# Nanobody substitutions against a bacterial nucleoside phosphorylase

Target, bacterial pyrimidine/purine nucleoside phosphorylase: MSEPTSTYANVTLDPRANVYFDGKCVSHNFHLADGTRKSAGVILPATLNFGTVAPEVMELHSGACRVRLAGGEDWTSYGAGDSFSVPGDSSFDIEVTEAVSYVCHYG

Starting nanobody, numbered sequentially along the chain: QVQLQESGGGLEQPGGSLRLSCATSGVISRLLAMGWYRQAPGKQRELVATFLGEEPPKYADFVEGRFTISRDNAKNTVYLQMNGLRPEDTAVYYCHAAFAVEYGDHFETYWGQGTQVTVSS

A model of the two together, with the target as the first chain:
């Protein structure tokens, strides 16, 4: 899926939040009608390290950050309209300077 | 906010011993993994030893039985006993912990600030 979606209709939203790092990142899982699971969330200004289970694509809709993938030394900057991929069973550092809104695509 | 604090590094002679410790303020019931990595200048960070869930500890091949990881759950502390030190063990040693998050598909990972281990040549 390479096309950004500006809105999601007719989804099943889990009202229970995923709360990471004492509230620096909060997200909700949702499912499309076909069962595809995604999450939508916000990351506040902070430097955080996330571990992954499935491969994922982080699609950014607002804010500013830079990301360093596990095994690498280099930081790459991202903002609204950008995406980055993370392998499964891996991790990434993210340094957020302006609160980031995102959708995470799994698999 | 989870904190990891390493201590116990220092300068040692070949064949010597050091004991590293790492205390965590994290919730132990959510702990997925905790252990030690090291990074020498110009090299990538590499696993040394780790607890993964309830499984027996795992060690990198280069450890060759010289290091032992242990934990004291009452003190929320993990230790690395390093014996038979070699100049090749010179590196910054980092404590690492990963915690589960309810309902989430990511886990929180934390790194300590690192403690320097130097083994003279």
């Amino acid at each position: 899926m390479s096309e950004p979606t500006s809105t999601y209709a007719n989804v099943t939203l889990d009202p229970r939040a995923n709360v990471y790092f004492d509230g620096k990142c909060v997200s909700h899982n949702f499912h499309l009608a076909d069962g595809t699971r995604k999450s939508a969330g916000v990351i506040l200004p902070a430097t955080l390290n996330f571990g992954t289970v499935a491969p994922e694509v982080m699609e950014l809709h607002s804010g500013a950050c830079r990301v360093r993938l596990a095994g690498g030394e280099d930081w790459t900057s991202y903002g609204a309209g950008d995406s980055f991929s993370v392998p499964g069973d891996s991790s990434f550092d993210i340094e957020v300077t302006e609160a980031v809104s995102y959708v995470c695509h799994y698999g | 906010q989870v904190q990891l604090q390493e201590s116990g590094g220092g300068l040692e002679q070949p064949g010597g011993s050091l004991r590293l410790s790492c205390a965590t303020s994290g919730v132990i019931s959510r702990l997925l993994a905790m252990g030690w990595y090291r990074q020498a200048p110009g090299k990538q960070r590499e696993l040394v030893a780790t607890f993964l869930g309830e499984e027996p500890p795992k060690y990198a091949d280069f450890v060759e039985g010289r290091f032992t990881i242990s934990r004291d759950n009452a003190k929320n502390t993990v230790y690395l006993q390093m014996n038979g030190l070699r100049p090749e063990d010179t590196a910054v040693y980092y404590c690492h912990a990963a915690f589960a998050v309810e309902y989430g598909d990511h886990f929180e990972t934390y790194w300590g600030q690192g403690t320097q281990v130097t083994v003279s040549s």

All structures and binding effects here are model predictions, and experiments might show otherwise.

Variant 1. Y110→E, in the binder's CDR3, is predicted to weaken binding sharply, so the starting design remains the incumbent. Y110 packs against target F21, whereas the glutamate variant cannot be placed reliably. A charged carboxylate is probably a poor substitute for a ring beside this hydrophobic side chain.

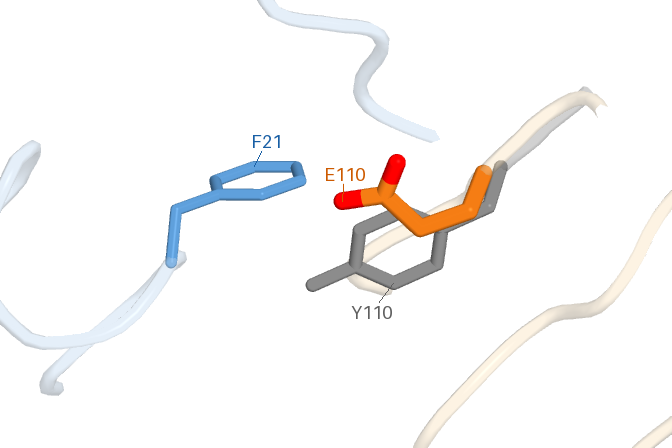
Y110→E beside target F21, with the old side chain gray, the new one orange and target residues blue. Each close-up shows one of several predicted models, with close polar atoms joined by dashes; only those that persist from model to model count as bonds in the text.

Variant 2. With E108→D, T109→D and Y110→F in CDR3, predicted binding is greatly reduced. In the incumbent, E108 lies against target Y20 and F21 and hydrogen-bonds to the F21 backbone, while T109 pairs backbones with target N49. The variant has no dependable pose, leaving the responsible substitution unknown.

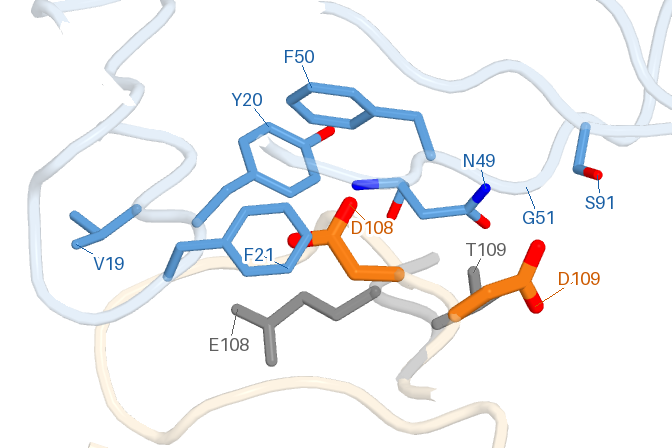
T109→D and E108→D laid onto the earlier pose, near target Y20, F21 and N49.

Variant 3. The CDR3 set Y103→M, E108→D and T109→G leaves predicted binding about unchanged and is not kept. M103 still touches target R16 but lacks the backbone hydrogen bond to target N29. D108 reproduces the glutamate's contacts, and G109 preserves the backbone pairing with target N49. Binder H96 gains a bond to N49, while binder H106 loses one to target Y20. Aspartate can evidently serve at 108, so it is unlikely to explain variant 2 alone.

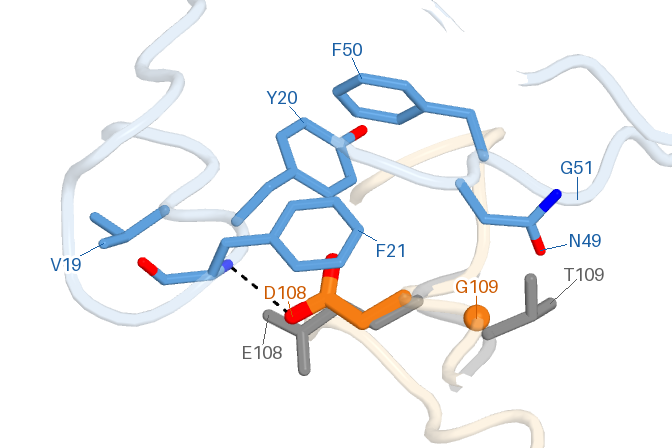
E108→D and T109→G near target Y20, F21 and N49.

Variant 4. Pairing Y103→G with Y110→L in CDR3 is expected to hurt considerably. The tyrosines rest against target R16 and F21, respectively, and no trustworthy complex emerges without them. Glycine removes a packing surface and leucine lacks a flat aromatic face; either could contribute.

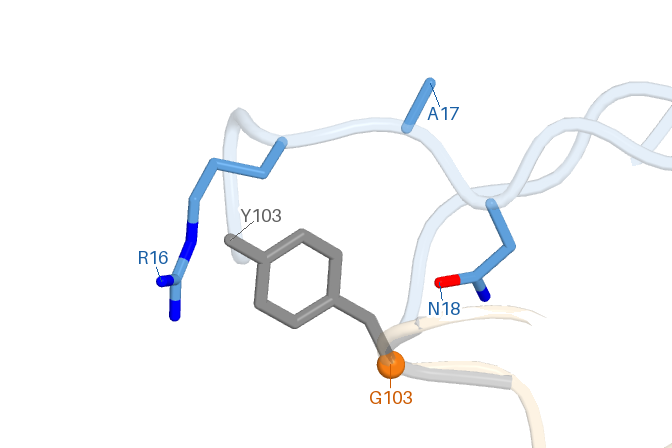
Y103→G near target R16, A17 and N18.

Variant 5. T109→Q, in CDR3, is predicted to strengthen binding and gives a new incumbent. Like threonine, glutamine pairs its backbone with target N49 and makes a further hydrogen bond to it, but it also packs against that residue. The longer side chain appears to cover more of this target strand while remaining polar.

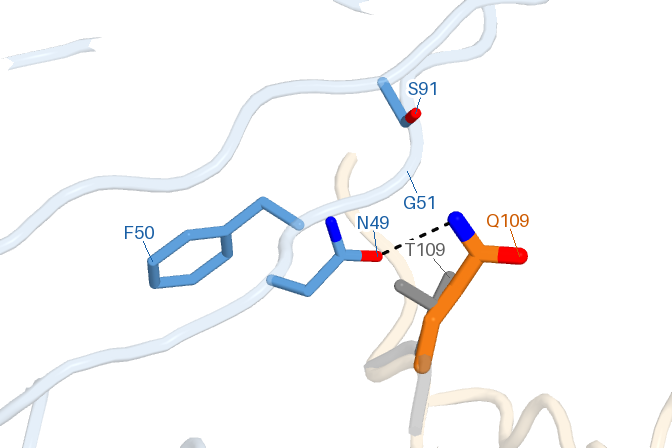
T109→Q beside target N49, F50 and G51.

Variant 6. S29→H in CDR1, with E102→P and F107→S in CDR3, improves predicted binding, and all three carry forward. H29 newly grazes target V19, and P102, like the glutamate, only brushes target A17 and N18. S107 gives up packing on target G51, T52 and V53 but retains the backbone pairing with G51. Binder Q109 trades its extra N49 hydrogen bond for contact with target F50, and framework Q44 engages target G71. Proline may stiffen the loop, but no single substitution can be credited.

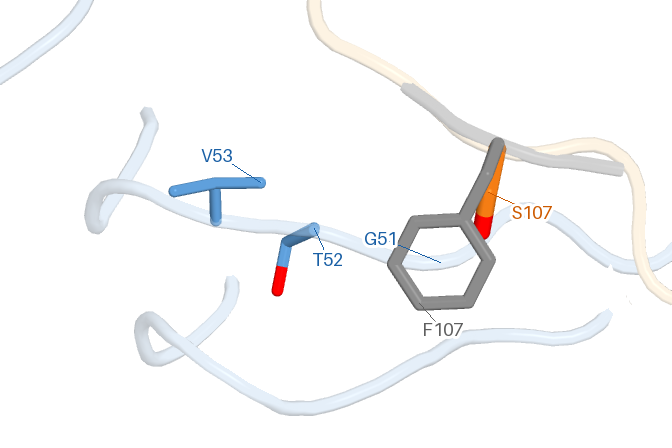
F107→S beside target G51, T52 and V53.

Variant 7. V101→T, D105→I and E108→Y, all in CDR3, are predicted to weaken binding severely. The incumbent's V101 packs against target N18 and Y20, D105 forms a salt bridge with target R37, and E108 bonds to the target F21 backbone. The set adds polarity at a packing position and removes both acids, but without a credible pose these effects cannot be separated.

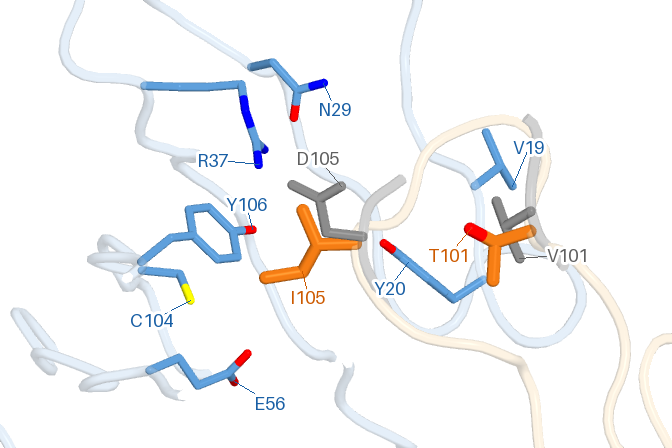
D105→I and V101→T laid onto the earlier pose, near target Y20, R37 and Y106.

Variant 8. Predicted binding falls steeply with V101→Y, P102→Q and G104→T in CDR3. Y101 touches target V19 instead of N18 and Y20, and Q102 stays peripheral. T104 contacts target Y20, but the glycine's backbone hydrogen bond to target N18 is gone, as is binder H106's to Y20. The bulkier side chains may displace the loop.

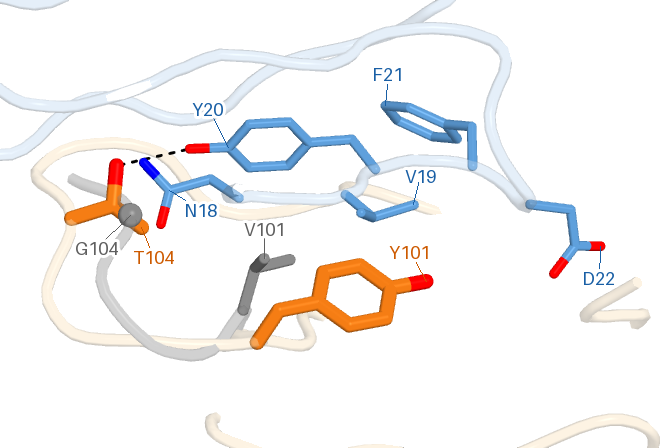
V101→Y and G104→T near target N18, V19 and Y20.

Variant 9. G104→R alone is expected to hurt binding badly. The backbone of this CDR3 glycine hydrogen-bonds to target N18, whereas arginine holds no lasting contact. The loop may need glycine's small size or unusual backbone angles here.

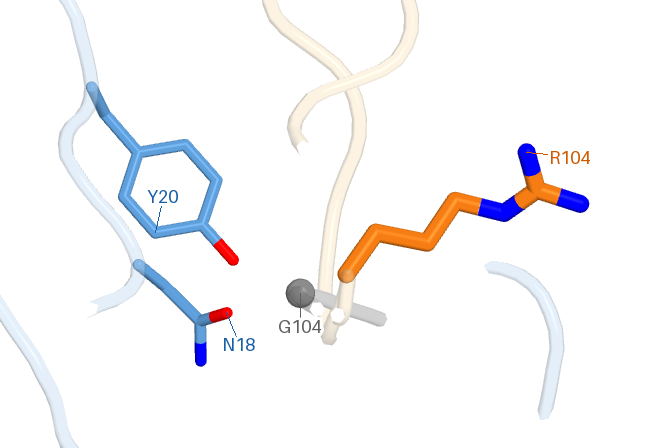
G104→R near target N18 and Y20.

Variant 10. Q109→T restores the original CDR3 residue, and predicted binding is much reduced. Threonine keeps the backbone pairing with target N49 and adds a hydrogen bond, but loses glutamine's packing on target F50 and G51. Binder D105 and E108 also lose contacts with target Y20. Together with variant 5, this suggests that glutamine's reach matters more than the extra bond.

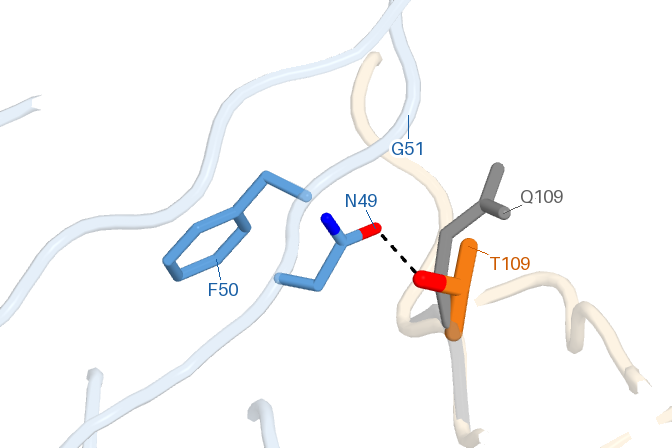
Q109→T beside target N49, F50 and G51.

Variant 11. Y103→N with E108→L in CDR3 is predicted to weaken binding markedly. The variant's placement is too uncertain to read contacts from. Asparagine offers target R16 less surface than tyrosine does, and leucine's side chain cannot hydrogen-bond to the target F21 backbone, so both are plausible causes.

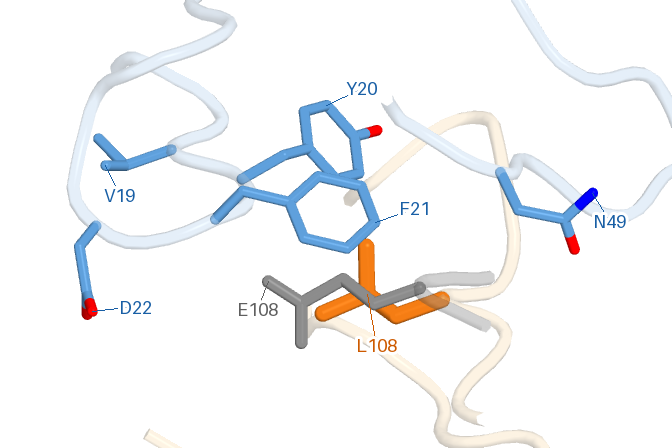
E108→L near target Y20, F21 and D22.

Variant 12. After R30→K in CDR1, predicted binding is essentially unchanged, and the incumbent stands. Neither residue makes persistent contact with the target, and the positive charge is conserved.

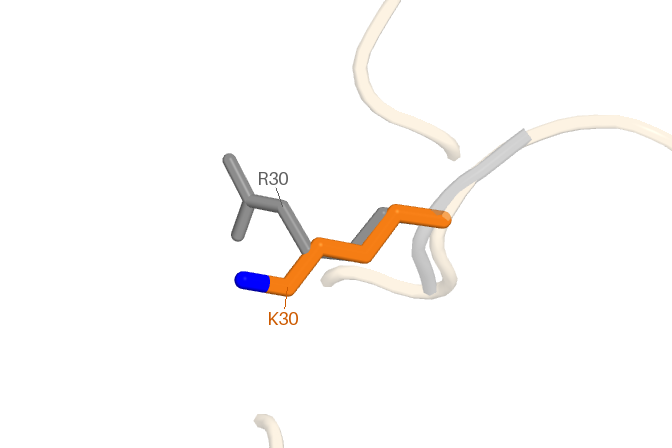
R30→K, with no target residue close enough to be drawn.

Variant 13. Combining G104→V, D105→N and Q109→V in CDR3 is expected to hurt greatly. The incumbent uses these positions to hydrogen-bond to target N18, form a salt bridge with target R37 and pack along target N49 to G51. No convincing pose is found, though replacing the glycine is a suspect after variant 9.

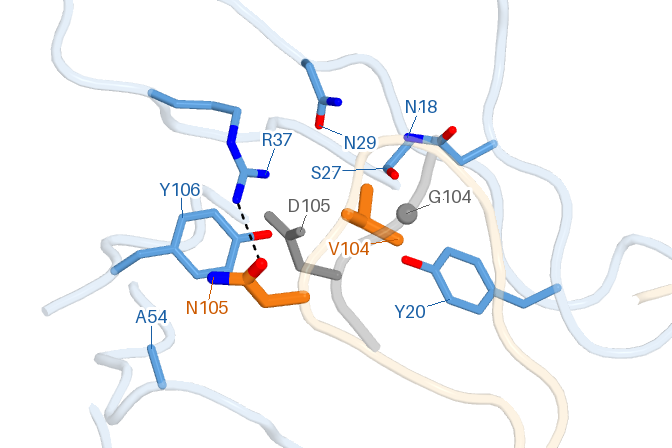
D105→N and G104→V near target N18, Y20 and R37.

Variant 14. I28→T in CDR1 and D105→Y in CDR3 are predicted to strengthen binding, and this variant becomes the incumbent. Binder position 28 only skims target D22 with either residue. Y105 retains the backbone hydrogen bond to target Y20 and contact with target Y106, while exchanging the salt bridge for packing against target R37 and N29. An aromatic ring can lie favorably along arginine, making Y105 the likelier contributor, although it is not tested alone.

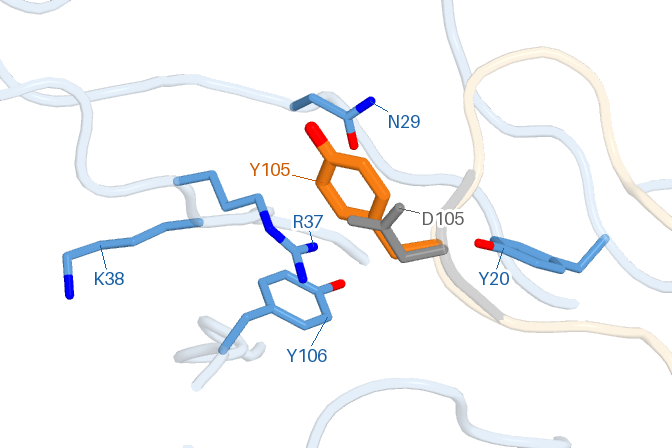
D105→Y among target Y20, N29, R37 and Y106.

Variant 15. With P102→F, Y103→F and Y105→R in CDR3, predicted binding drops far below the incumbent's. The binder shifts: once-peripheral position 102 now packs among target F50, E56, M58 and their neighbors, and F103 moves from target R16 to R37 and Y106. R105 forms a salt bridge with target D14 but lies near the like-charged R16. These new contacts apparently fail to make up for the disrupted arrangement.

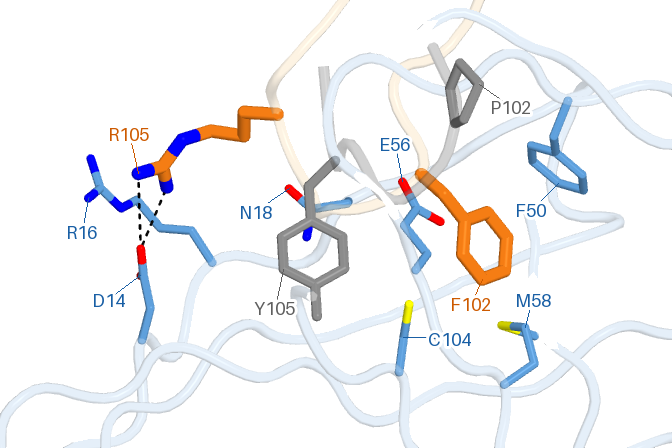
Y105→R and P102→F near target D14, R16, F50 and E56, with the old binder laid onto the new pose.

Variant 16. G104→V on its own in CDR3 greatly reduces predicted binding. Valine packs against target N18 and Y20, but the backbone hydrogen bond to N18 disappears. Binder Y105 and H106 also lose their backbone bonds to Y20, although they form other bonds. Even a modest side chain seems to disturb the neighboring backbone.

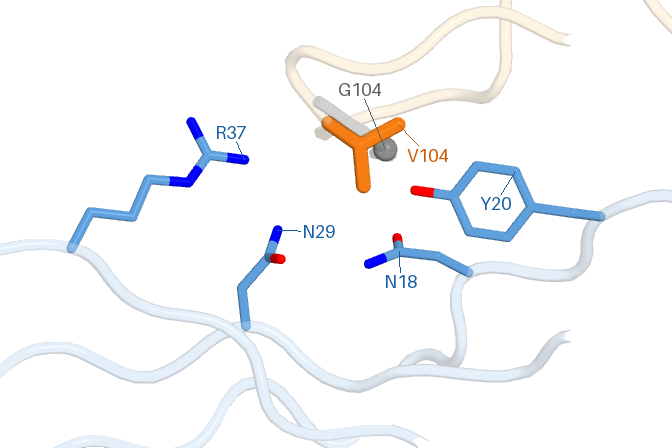
G104→V near target N18, Y20 and N29.

Variant 17. Y103→Q in CDR3 makes little difference to predicted binding, and tyrosine is retained. Glutamine preserves both the packing on target R16 and the backbone hydrogen bond to target N29. As with methionine in variant 3, a long side chain appears sufficient without a ring.

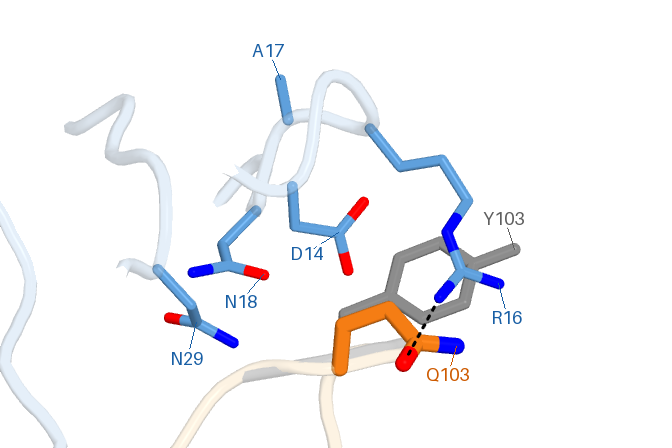
Y103→Q near target R16 and N29.

Variant 18. G104→R, now in the CDR3 that carries Y105, is predicted to weaken binding substantially. Arginine packs against target N18 and Y20 this time, and binder Y103 gains a hydrogen bond to target R16. Yet the same backbone bonds vanish as with valine, suggesting that the difficulty lies in having a side chain here at all.

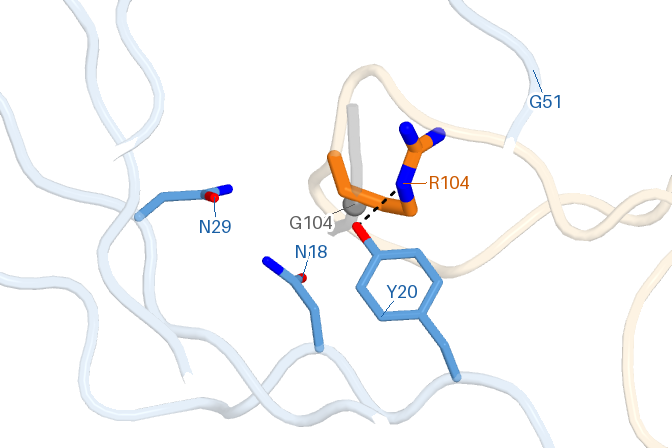
G104→R near target N18, Y20 and N29.

Variant 19. S107→L and E108→I in CDR3 are expected to hurt by a wide margin. L107 keeps the backbone pairing with target G51 and adds packing there. I108 still touches target Y20 and F21 but loses the hydrogen bond to the F21 backbone, and framework Q1 loses its bond to target D22. Since earlier incumbents accommodate phenylalanine at 107, losing the acid is the likelier, though unproven, cause.

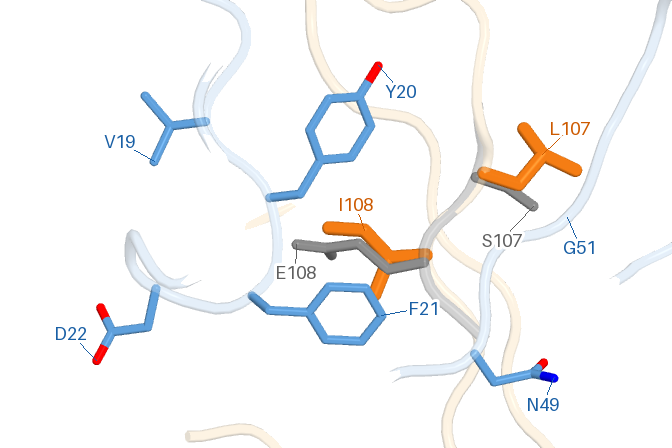
E108→I and S107→L near target Y20, F21 and G51.

The best design is variant 14, carrying I28→T, S29→H, E102→P, D105→Y, F107→S and T109→Q. It has a confidently modelled interface, and its predicted binding is far stronger than the starting design's.

Final sequence: QVQLQESGGGLEQPGGSLRLSCATSGVTHRLLAMGWYRQAPGKQRELVATFLGEEPPKYADFVEGRFTISRDNAKNTVYLQMNGLRPEDTAVYYCHAAFAVPYGYHSEQYWGQGTQVTVSS

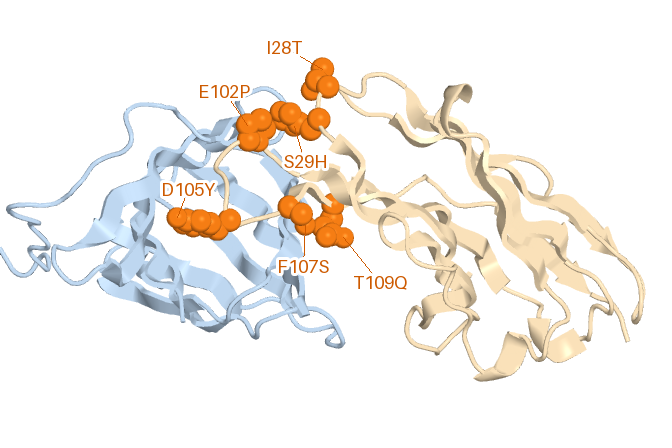
The final complex, with the target pale blue, the binder pale orange and side chains that differ from the start as orange spheres.

Against this target, the predictions favor a CDR3 that hydrogen-bonds through its backbone to target N18, Y20, N49 and G51. The clearest side-chain preferences are glycine at binder 104, glutamine over threonine at 109, and tyrosine over glutamate at 110, beside target F21. Binder H106 packs among target Y20, F50, E56 and Y106 and hydrogen-bonds to E56, but it is never varied.

Combined substitutions give more tentative support to a compact hydrophobic residue at binder 101, tyrosine at 105 against target R37, and an acid at 108 to reach the target F21 backbone. Binder 103 accepts several long side chains beside target R16, and serine suffices at 107. The predictions argue against any side chain at 104, an acid at 110, and added packing that comes at the expense of the loop's backbone hydrogen bonds.